Target, CutA (a periplasmic divalent cation tolerance protein) from Verrucomicrobiota: MKPLLILITVSSEEEGARLASALLEARAASCVNLLPAIRSFYWWQGKREEAAEVLLLVKSAQEQWEKLETVVRRQHSYECPEIVAFSPERVEGRYLAWWEGELGAFSLES
Starting binder, a nanobody: QVQLQESGGGSVQAGGSLRLSCVASGSISSFAIMDWYRQAPGKQRELVAGIFKEGDTSYGDFVKGRFTISRDNAKNTVYLQMDSLKPEDTAVYYCAAIEARGPHSVIIYWGHGTQVTVSS

Predicted complex (target, then binder):
Amino acid sequence: MKPLLILITVSSEEEGARLASALLEARAASCVNLLPAIRSFYWWQGKREEAAEVLLLVKSAQEQWEKLETVVRRQHSYECPEIVAFSPERVEGRYLAWWEGELGAFSLES
Amino acid sequence: QVQLQESGGGSVQAGGSLRLSCVASGSISSFAIMDWYRQAPGKQRELVAGIFKEGDTSYGDFVKGRFTISRDNAKNTVYLQMDSLKPEDTAVYYCAAIEARGPHSVIIYWGHGTQVTVSS
Repeated sequence: MKPLLILITVSSEEEGARLASALLEARAASCVNLLPAIRSFYWWQGKREEAAEVLLLVKSAQEQWEKLETVVRRQHSYECPEIVAFSPERVEGRYLAWWEGELGAFSLES
Repeated sequence: QVQLQESGGGSVQAGGSLRLSCVASGSISSFAIMDWYRQAPGKQRELVAGIFKEGDTSYGDFVKGRFTISRDNAKNTVYLQMDSLKPEDTAVYYCAAIEARGPHSVIIYWGHGTQVTVSS
């Protein structure tokens, strides 16, 4: 398993919790942290925009990327949602074992 | 400007059923999400059910399989079938439509609400 830490922004805590549940149920994530109350500044159509958002930190893997992207695309309210993945340089061994196990839990029984 | 109108609320005995409807003044196929929320007096508004543009659905944990959200795009209508109603389901039920606004924000349109009262 090649772990990925994925950043996803959503418009509200309710949307974030809903999306987190969908990702966990699909085994596209082993853990999702919600960081409420972020402020986003960006350019859109030539104008500077500001939004209040919620940040999801998603623990997943490269093997799950396609499934994760599909869930997010189908269950996100944004026109162009932020979905950015990073490969962690190190993960503590017991935490990594748990992380990997939760992503594979249903594949052994399906 | 989108207008949403709920109907189908009313009084029912515990264990009964109601079907709520939400009619939109424009096409509902363009919204990212159509939601049902509820709010009882003195409580925070809570998500009951939602249906996404591509047809996926979600439900609040308290629903426990008792409610079903559906839609008819041709009639610009979203439905909430509520079965096995309990007194704690008593609330004003609101329809909400969520429209994407650029990459990182949304506009939310709200209906006026319909009262659901469940007596024991």

Residues are numbered sequentially along each chain. The starting nanobody sits against helix residues R18, R73 and R74 of the target, strand residues Y42, W44 and E53, and loop residues including S11, Q75, S77 and Y78. Its CDR1 and CDR2 mostly face the arginines, and its CDR3 mostly faces the strands and Y78.

Every structure and effect below is computed, resting on how a structure prediction model judges the interface; nothing is measured. Each variant is compared with the reference, meaning the best design so far. Try to answer each question before reading on.

## F52L

Classify the effect of F52L, a CDR2 swap, on interface affinity: enhancing, neutral or detrimental?

Prediction: Detrimental, by a wide margin; the reference stays. F52 packs against the target's R18 and Q75. With L52, the model settles on no reliable placement. Leucine is also nonpolar but lacks an aromatic ring, which may be what this spot misses.

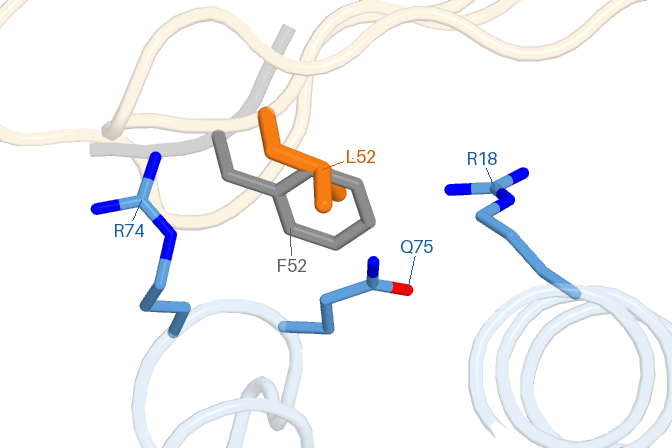
F52L beside target residues R18, R74 and Q75, with the old side chain in gray, the new one in orange and the target in blue. The close-ups each come from a single predicted structure, whose polar contacts are dashed; the description keeps to bonds found in a majority of the models.

## P103F with S105I

What verdict would you give P103F plus S105I, both in CDR3, for binding the target?

Prediction: Unfavourable; binding goes down sharply, and the reference is kept. P103 packs on the target's Y42 and W44, while S105 lightly touches Y42 and Y78. The variant has no dependable modelled pose. Both new side chains are bulkier, so crowding is a plausible reason, but the pair can't be separated.

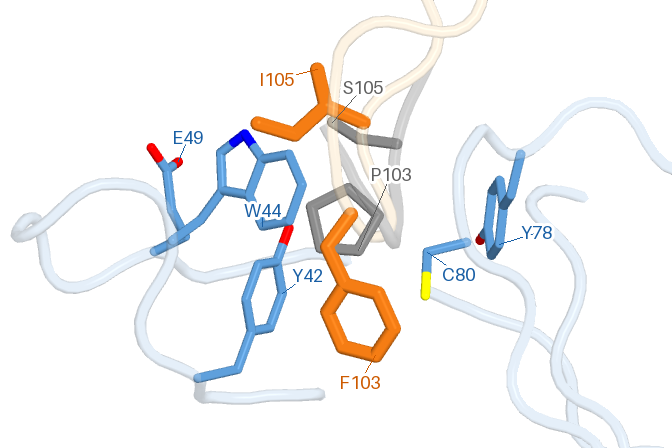
P103F and S105I, laid onto the reference's pose, near target residues Y42, W44, E49, Y78 and C80.

## F52N with P103R

Would replacing the reference with the F52N, P103R variant improve the hit?

Prediction: No, a large setback, so the reference is unchanged. F52 loses its ring against the target's R18 and Q75, and P103 gives up its place on Y42 and W44; the model can't place the result with confidence. Asparagine is small and polar, a likely poor substitute for phenylalanine. How much the arginine contributes is unknown.

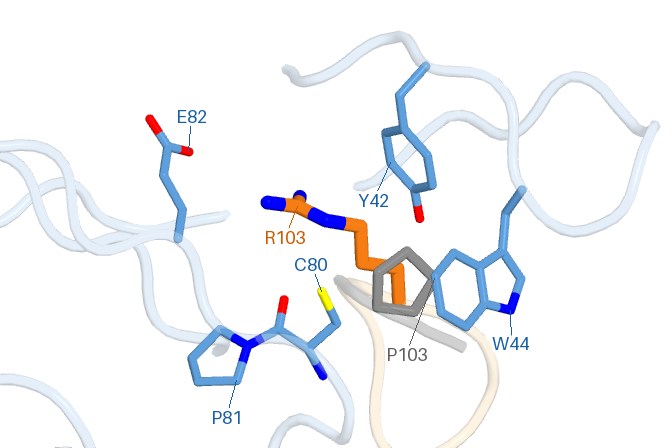
P103R near target residues Y42, W44, C80, P81 and E82.

## I33V with E54Q

Could I33V in CDR1 and E54Q in CDR2 together give the binder a tighter hold on the target?

Prediction: Yes, a tighter hold; this variant becomes the reference, carrying V33 and Q54. I33 packs on the target's S77, whereas V33 only grazes S77 and R18. E54 forms salt bridges with R73 and R74; Q54 keeps its packing on R74 and adds a hydrogen bond there, but loses the charge pairing. These contacts don't explain the gain.

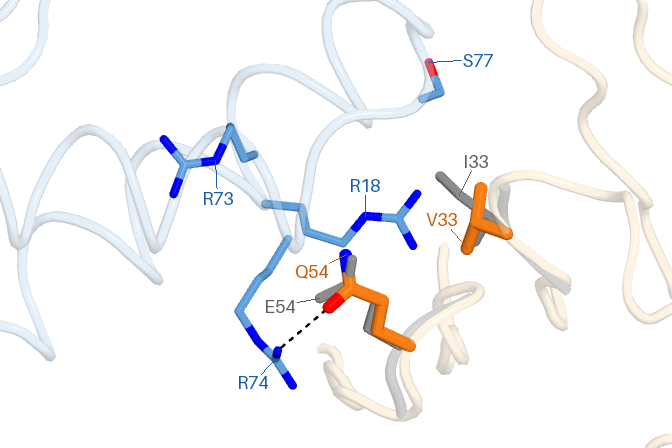
I33V and E54Q near target residues R18, R73, R74 and S77.

## V33L with G50A and Q54W

Are V33L in CDR1 and G50A and Q54W in CDR2 tolerated together without loss of affinity?

Prediction: No, much affinity is lost, and the reference holds. Before the swaps, V33 and G50 make only light contact with the target, G50 with R18, while Q54 packs on and hydrogen-bonds to R74. Afterwards no trustworthy pose emerges. All three swaps add bulk, so crowding is possible, but none can be singled out.

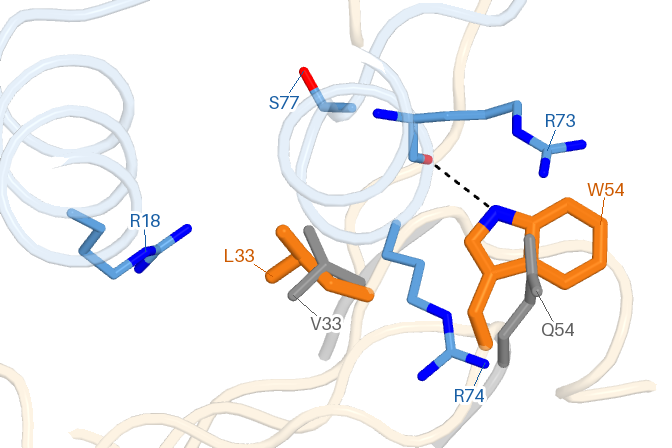
V33L and Q54W near target residues R18, R73, R74 and S77.

## F52R with I98L and R101K

Classify the effect of F52R in CDR2 with I98L and R101K in CDR3: enhancing, neutral or detrimental?

Prediction: Strongly detrimental; the reference stays. F52 packs on the target's R18 and Q75, I98 lightly meets S77, and R101 forms a salt bridge with E49. The variant's pose is too uncertain to read. R52 would bring positive charge towards R18, a likely source of repulsion, though the other swaps may matter too.

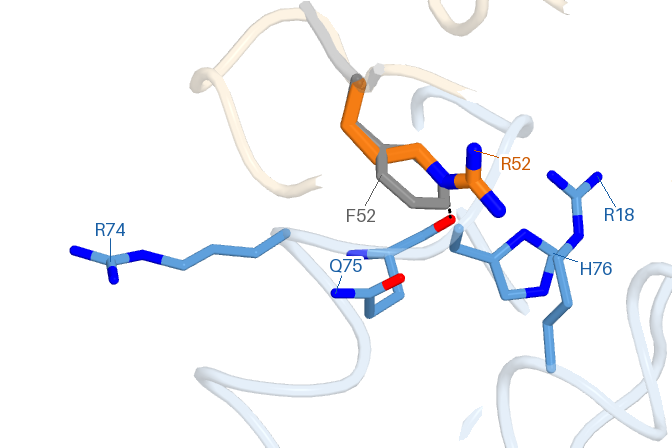
F52R near target residues R18, R74, Q75 and H76.

## G50E with D56R and I98V

What verdict would you give G50E and D56R in CDR2, joined by I98V in CDR3?

Prediction: Unfavourable; binding falls a long way, and the reference is retained. D56 pairs its negative charge with the target's R74 and packs on R74 and Q75. G50 and I98 only skim R18 and S77. The variant gets no firm placement. Arginine at 56 reverses the charge facing R74, a plausible problem, but the trio is not separated.

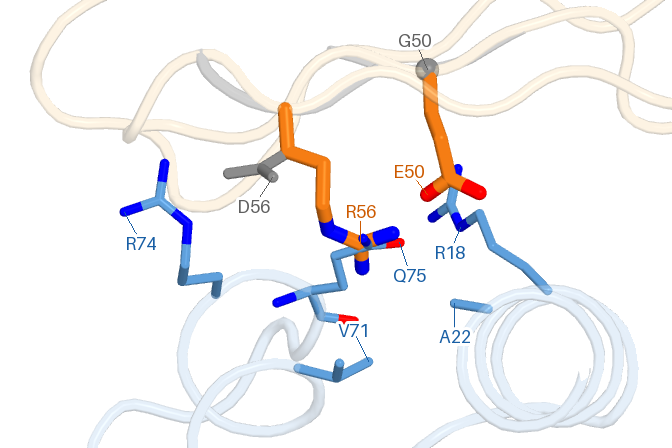
G50E and D56R, laid onto the reference's pose, near target residues R18, A22, V71, R74 and Q75.

## S105T

Would trading the reference for the S105T variant, a single CDR3 swap, improve the hit?

Prediction: No, a major setback; the reference remains. S105 makes slight contact with the target's Y42, A51 and Y78, and T105 leaves the model without a convincing pose. Threonine keeps the hydroxyl but is larger, so there may be little spare room. Such light contacts don't fully account for so large a drop.

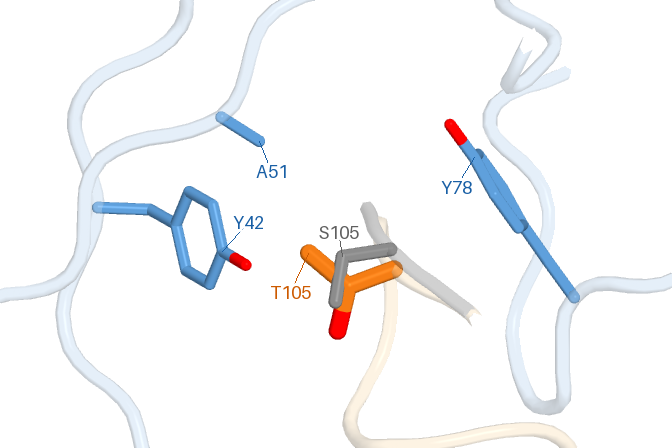
S105T near target residues Y42, A51 and Y78.

## P103R with V106A

Could P103R and V106A, both in CDR3, give the binder a tighter hold?

Prediction: No, a far looser hold, so the reference is unchanged. In this reference P103 packs on the target's W44 and C80, and V106 on S11, S77 and Y78. No reliable arrangement survives the swaps. Alanine offers less nonpolar surface than valine, which may contribute, but the two effects are entangled.

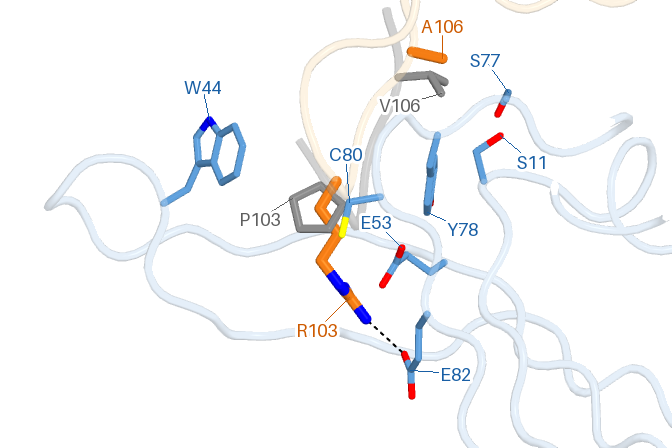
P103R and V106A near target residues S11, W44, E53, S77, Y78, C80 and E82.

## D56V with S105G

Are D56V in CDR2 and S105G in CDR3 tolerated together without loss of affinity?

Prediction: No, affinity is lost, though less drastically than with S105T; the reference stays. V56 still packs on the target's R74 and Q75, but D56's salt bridge with R74 is gone, as is Q54's hydrogen bond to R74. G105 touches only Y78, and P103 gains packing on Y42. Uncharged valine can't pair with R74, a likely part of the loss.

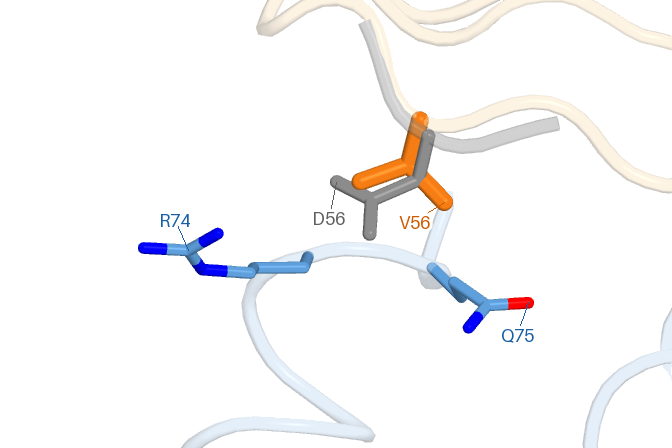
D56V near target residues R74 and Q75.

## V33I with Q54F and I98K

Classify the effect of V33I in CDR1, Q54F in CDR2 and I98K in CDR3, made together: enhancing, neutral or detrimental?

Prediction: Enhancing; the reference now carries I33, F54 and K98. I33 packs on the target's S77 again. F54 packs on R74, and its backbone hydrogen-bonds there. K98 forms salt bridges with E14 and E15, despite sitting near the like-charged R18, and the binder's Y37 gains a hydrogen bond to E14. Lysine's charge suits the two glutamates, but the credit is shared.

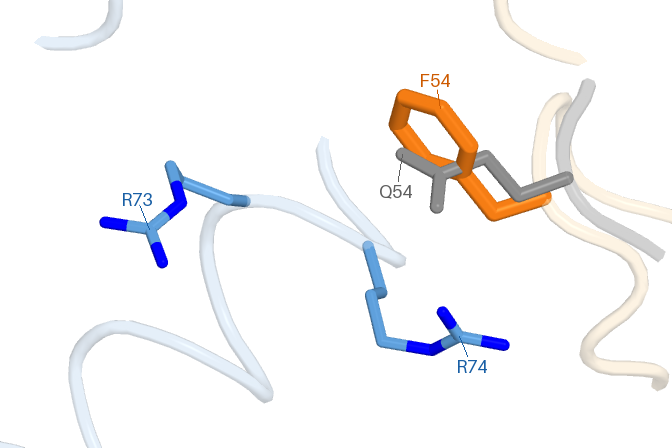
Q54F near target residues R73 and R74.

## H104R

What verdict would you give H104R, a lone CDR3 swap?

Prediction: Favourable; binding goes up, and R104 joins the reference. H104 packs on the target's Y42 and E53 and hydrogen-bonds to E53. R104 keeps that packing, adds Y78, hydrogen-bonds to T9 and forms salt bridges with E53 and E82. The backbone hydrogen bond to Y78 persists. Some contacts disappear, including R101's salt bridge with E49. Arginine's positive charge between two glutamates probably outweighs this.

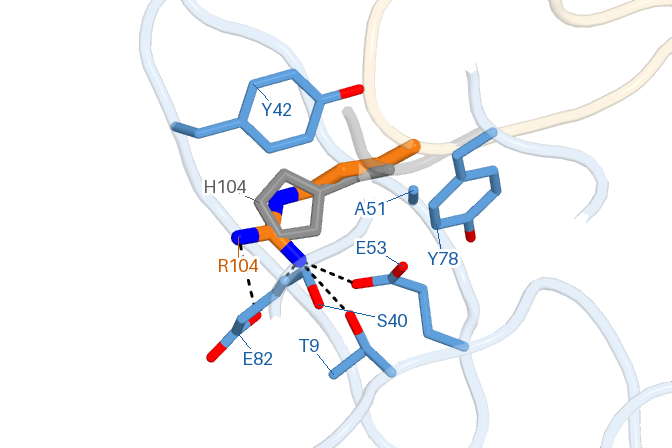
H104R near target residues T9, S40, Y42, A51, E53, Y78 and E82.

## F52I with R104N and V106S

Would F52I in CDR2 with R104N and V106S in CDR3 improve on the reference?

Prediction: No, a severe setback; the reference is kept. F52 packs on the target's R18 and Q75, R104 anchors to E53 and E82, and V106 now packs only on S11. The variant yields no pose worth trusting. Uncharged asparagine can't replace arginine's salt bridges, but this mix doesn't show which swap does the harm.

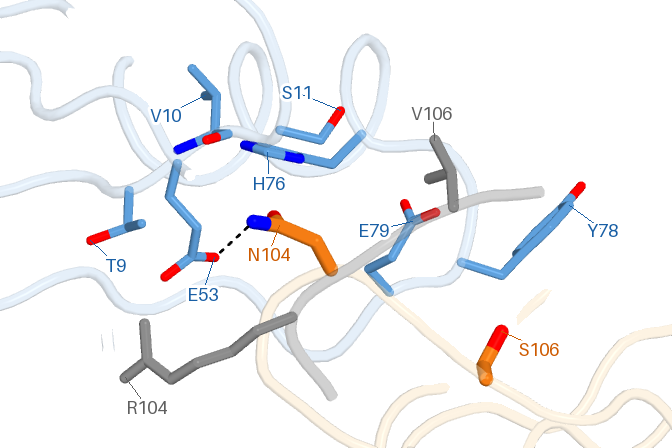
R104N and V106S near target residues T9, V10, S11, E53, H76, Y78 and E79.

## F52I

Could F52I on its own give the binder a tighter hold?

Prediction: No, a much looser hold, and the reference stands. This isolates one swap from the previous variant: losing F52's packing on the target's R18 and Q75 is enough to leave the pose unresolved. Like leucine, isoleucine is nonpolar without a ring, which again hints that aromaticity matters here.

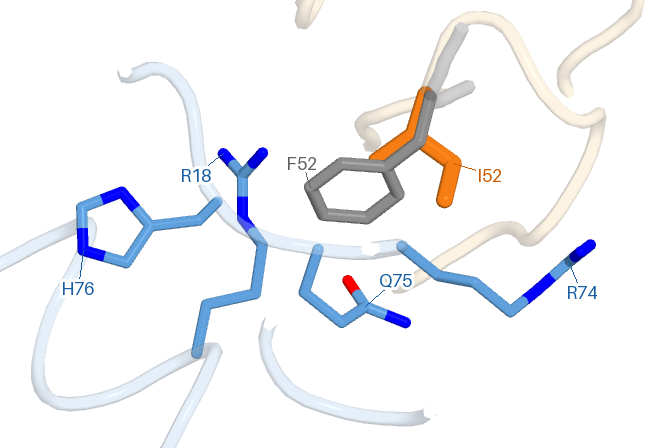
F52I near target residues R18, R74, Q75 and H76.

## D56G

Is D56G, a single CDR2 swap, tolerated without loss of affinity?

Prediction: No, a great deal is lost; the reference stays. D56's salt bridge with the target's R74 vanishes, leaving G56 in faint contact with R74 and Q75. Neighbouring F54 also loses its packing and backbone hydrogen bond to R74, while S58 gains a hydrogen bond to R18. Glycine has neither the charge nor the side chain to hold R74, the probable cause.

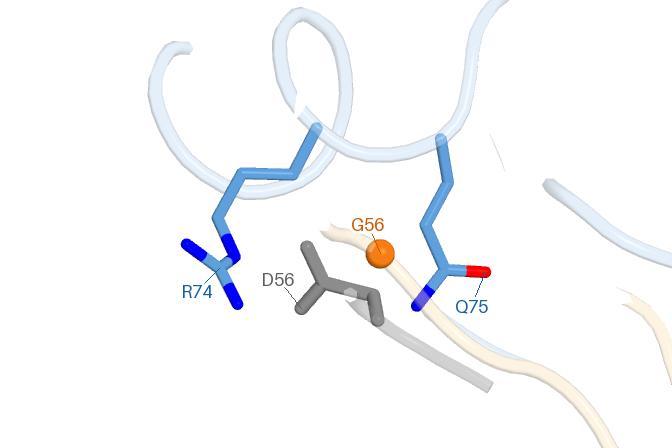
D56G near target residues R74 and Q75.

## D35L with F52Y

Classify the effect of D35L in CDR1 with F52Y in CDR2: enhancing, neutral or detrimental?

Prediction: Detrimental, and heavily so; the reference is unchanged. D35 forms a salt bridge with the target's R18, though it lies near the like-charged E14; L35 merely brushes R18. Y52 hydrogen-bonds to R18 and still packs on Q75. K98 loses its salt bridge with E14, while L47 and V106 gain packing. Leucine can't pair with R18's charge, a likely factor, but tyrosine's share is unresolved.

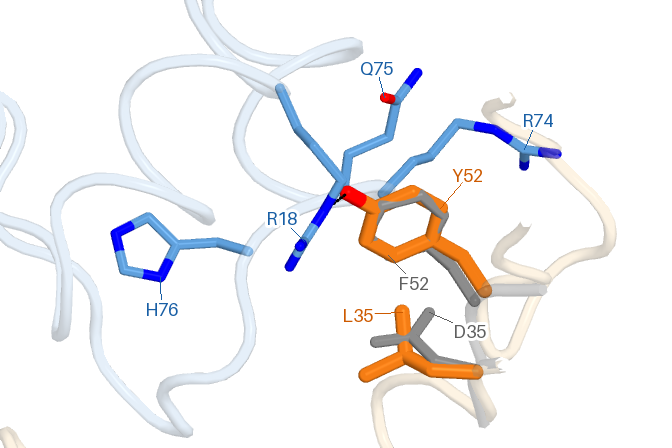
D35L and F52Y near target residues R18, R74, Q75 and H76.

## F52W with S58F and R104E

What verdict would you give F52W and S58F in CDR2 with R104E in CDR3?

Prediction: Unfavourable; binding drops steeply, and the reference holds. W52 shifts its packing to the target's E15, Q75, H76 and S77, leaving R18; F58 still packs on R18. E104 keeps its packing on Y42 and Y78 and its backbone hydrogen bond, but loses the salt bridges and now faces E53 and E82 with like charge. That repulsion probably hurts, though three swaps are mixed.

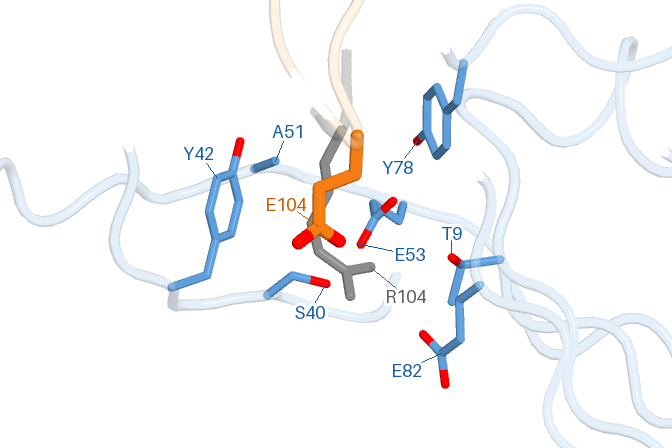
R104E near target residues T9, S40, Y42, A51, E53, Y78 and E82.

## The final design

The reference after H104R is the overall best, predicted to be far better than the start. It differs by E54F, I98K and H104R; position 33 is isoleucine again.

Final binder: QVQLQESGGGSVQAGGSLRLSCVASGSISSFAIMDWYRQAPGKQRELVAGIFKFGDTSYGDFVKGRFTISRDNAKNTVYLQMDSLKPEDTAVYYCAAKEARGPRSVIIYWGHGTQVTVSS

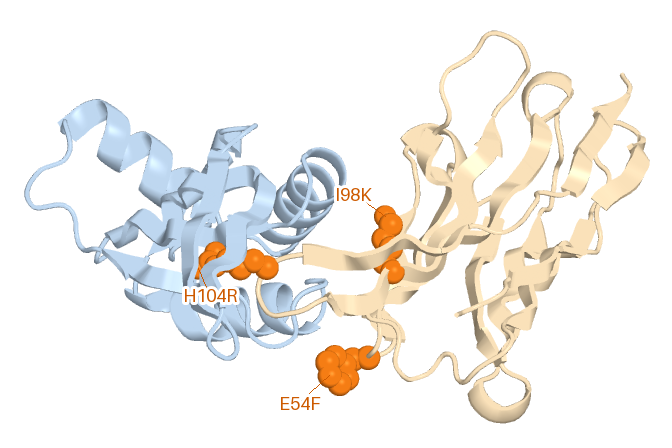
The whole final complex, with the target in pale blue, the binder in pale orange and the side chains that differ from the start as orange spheres.

## What this target wants

The predictions favor a binder that matches the target's charges and keeps its snug packing. At 52, keep phenylalanine against R18 and Q75: leucine and isoleucine each fail alone, while tyrosine and tryptophan fail only in company, so they remain open. At 56, keep aspartate for R74; glycine alone is costly, and valine and arginine appear only in losing combinations. Aspartate at 35 pairs with R18 and looks worth keeping, on the evidence of one mixed variant.

At 104, arginine is the best-supported gain, reaching E53 and E82; avoid glutamate there, and probably asparagine. Lysine at 98 suits E14, and phenylalanine at 54 packs on R74, but they arrive together, so neither is proven alone. Position 33 accepts either isoleucine or valine in improved designs.

Keep proline at 103, beside Y42 and W44, since phenylalanine and arginine appear only in losing mixtures. Leave serine at 105, where even threonine is costly, and be wary of trimming valine at 106. Above all, avoid placing positive charge against R18 or R74, or negative charge against E53 and E82.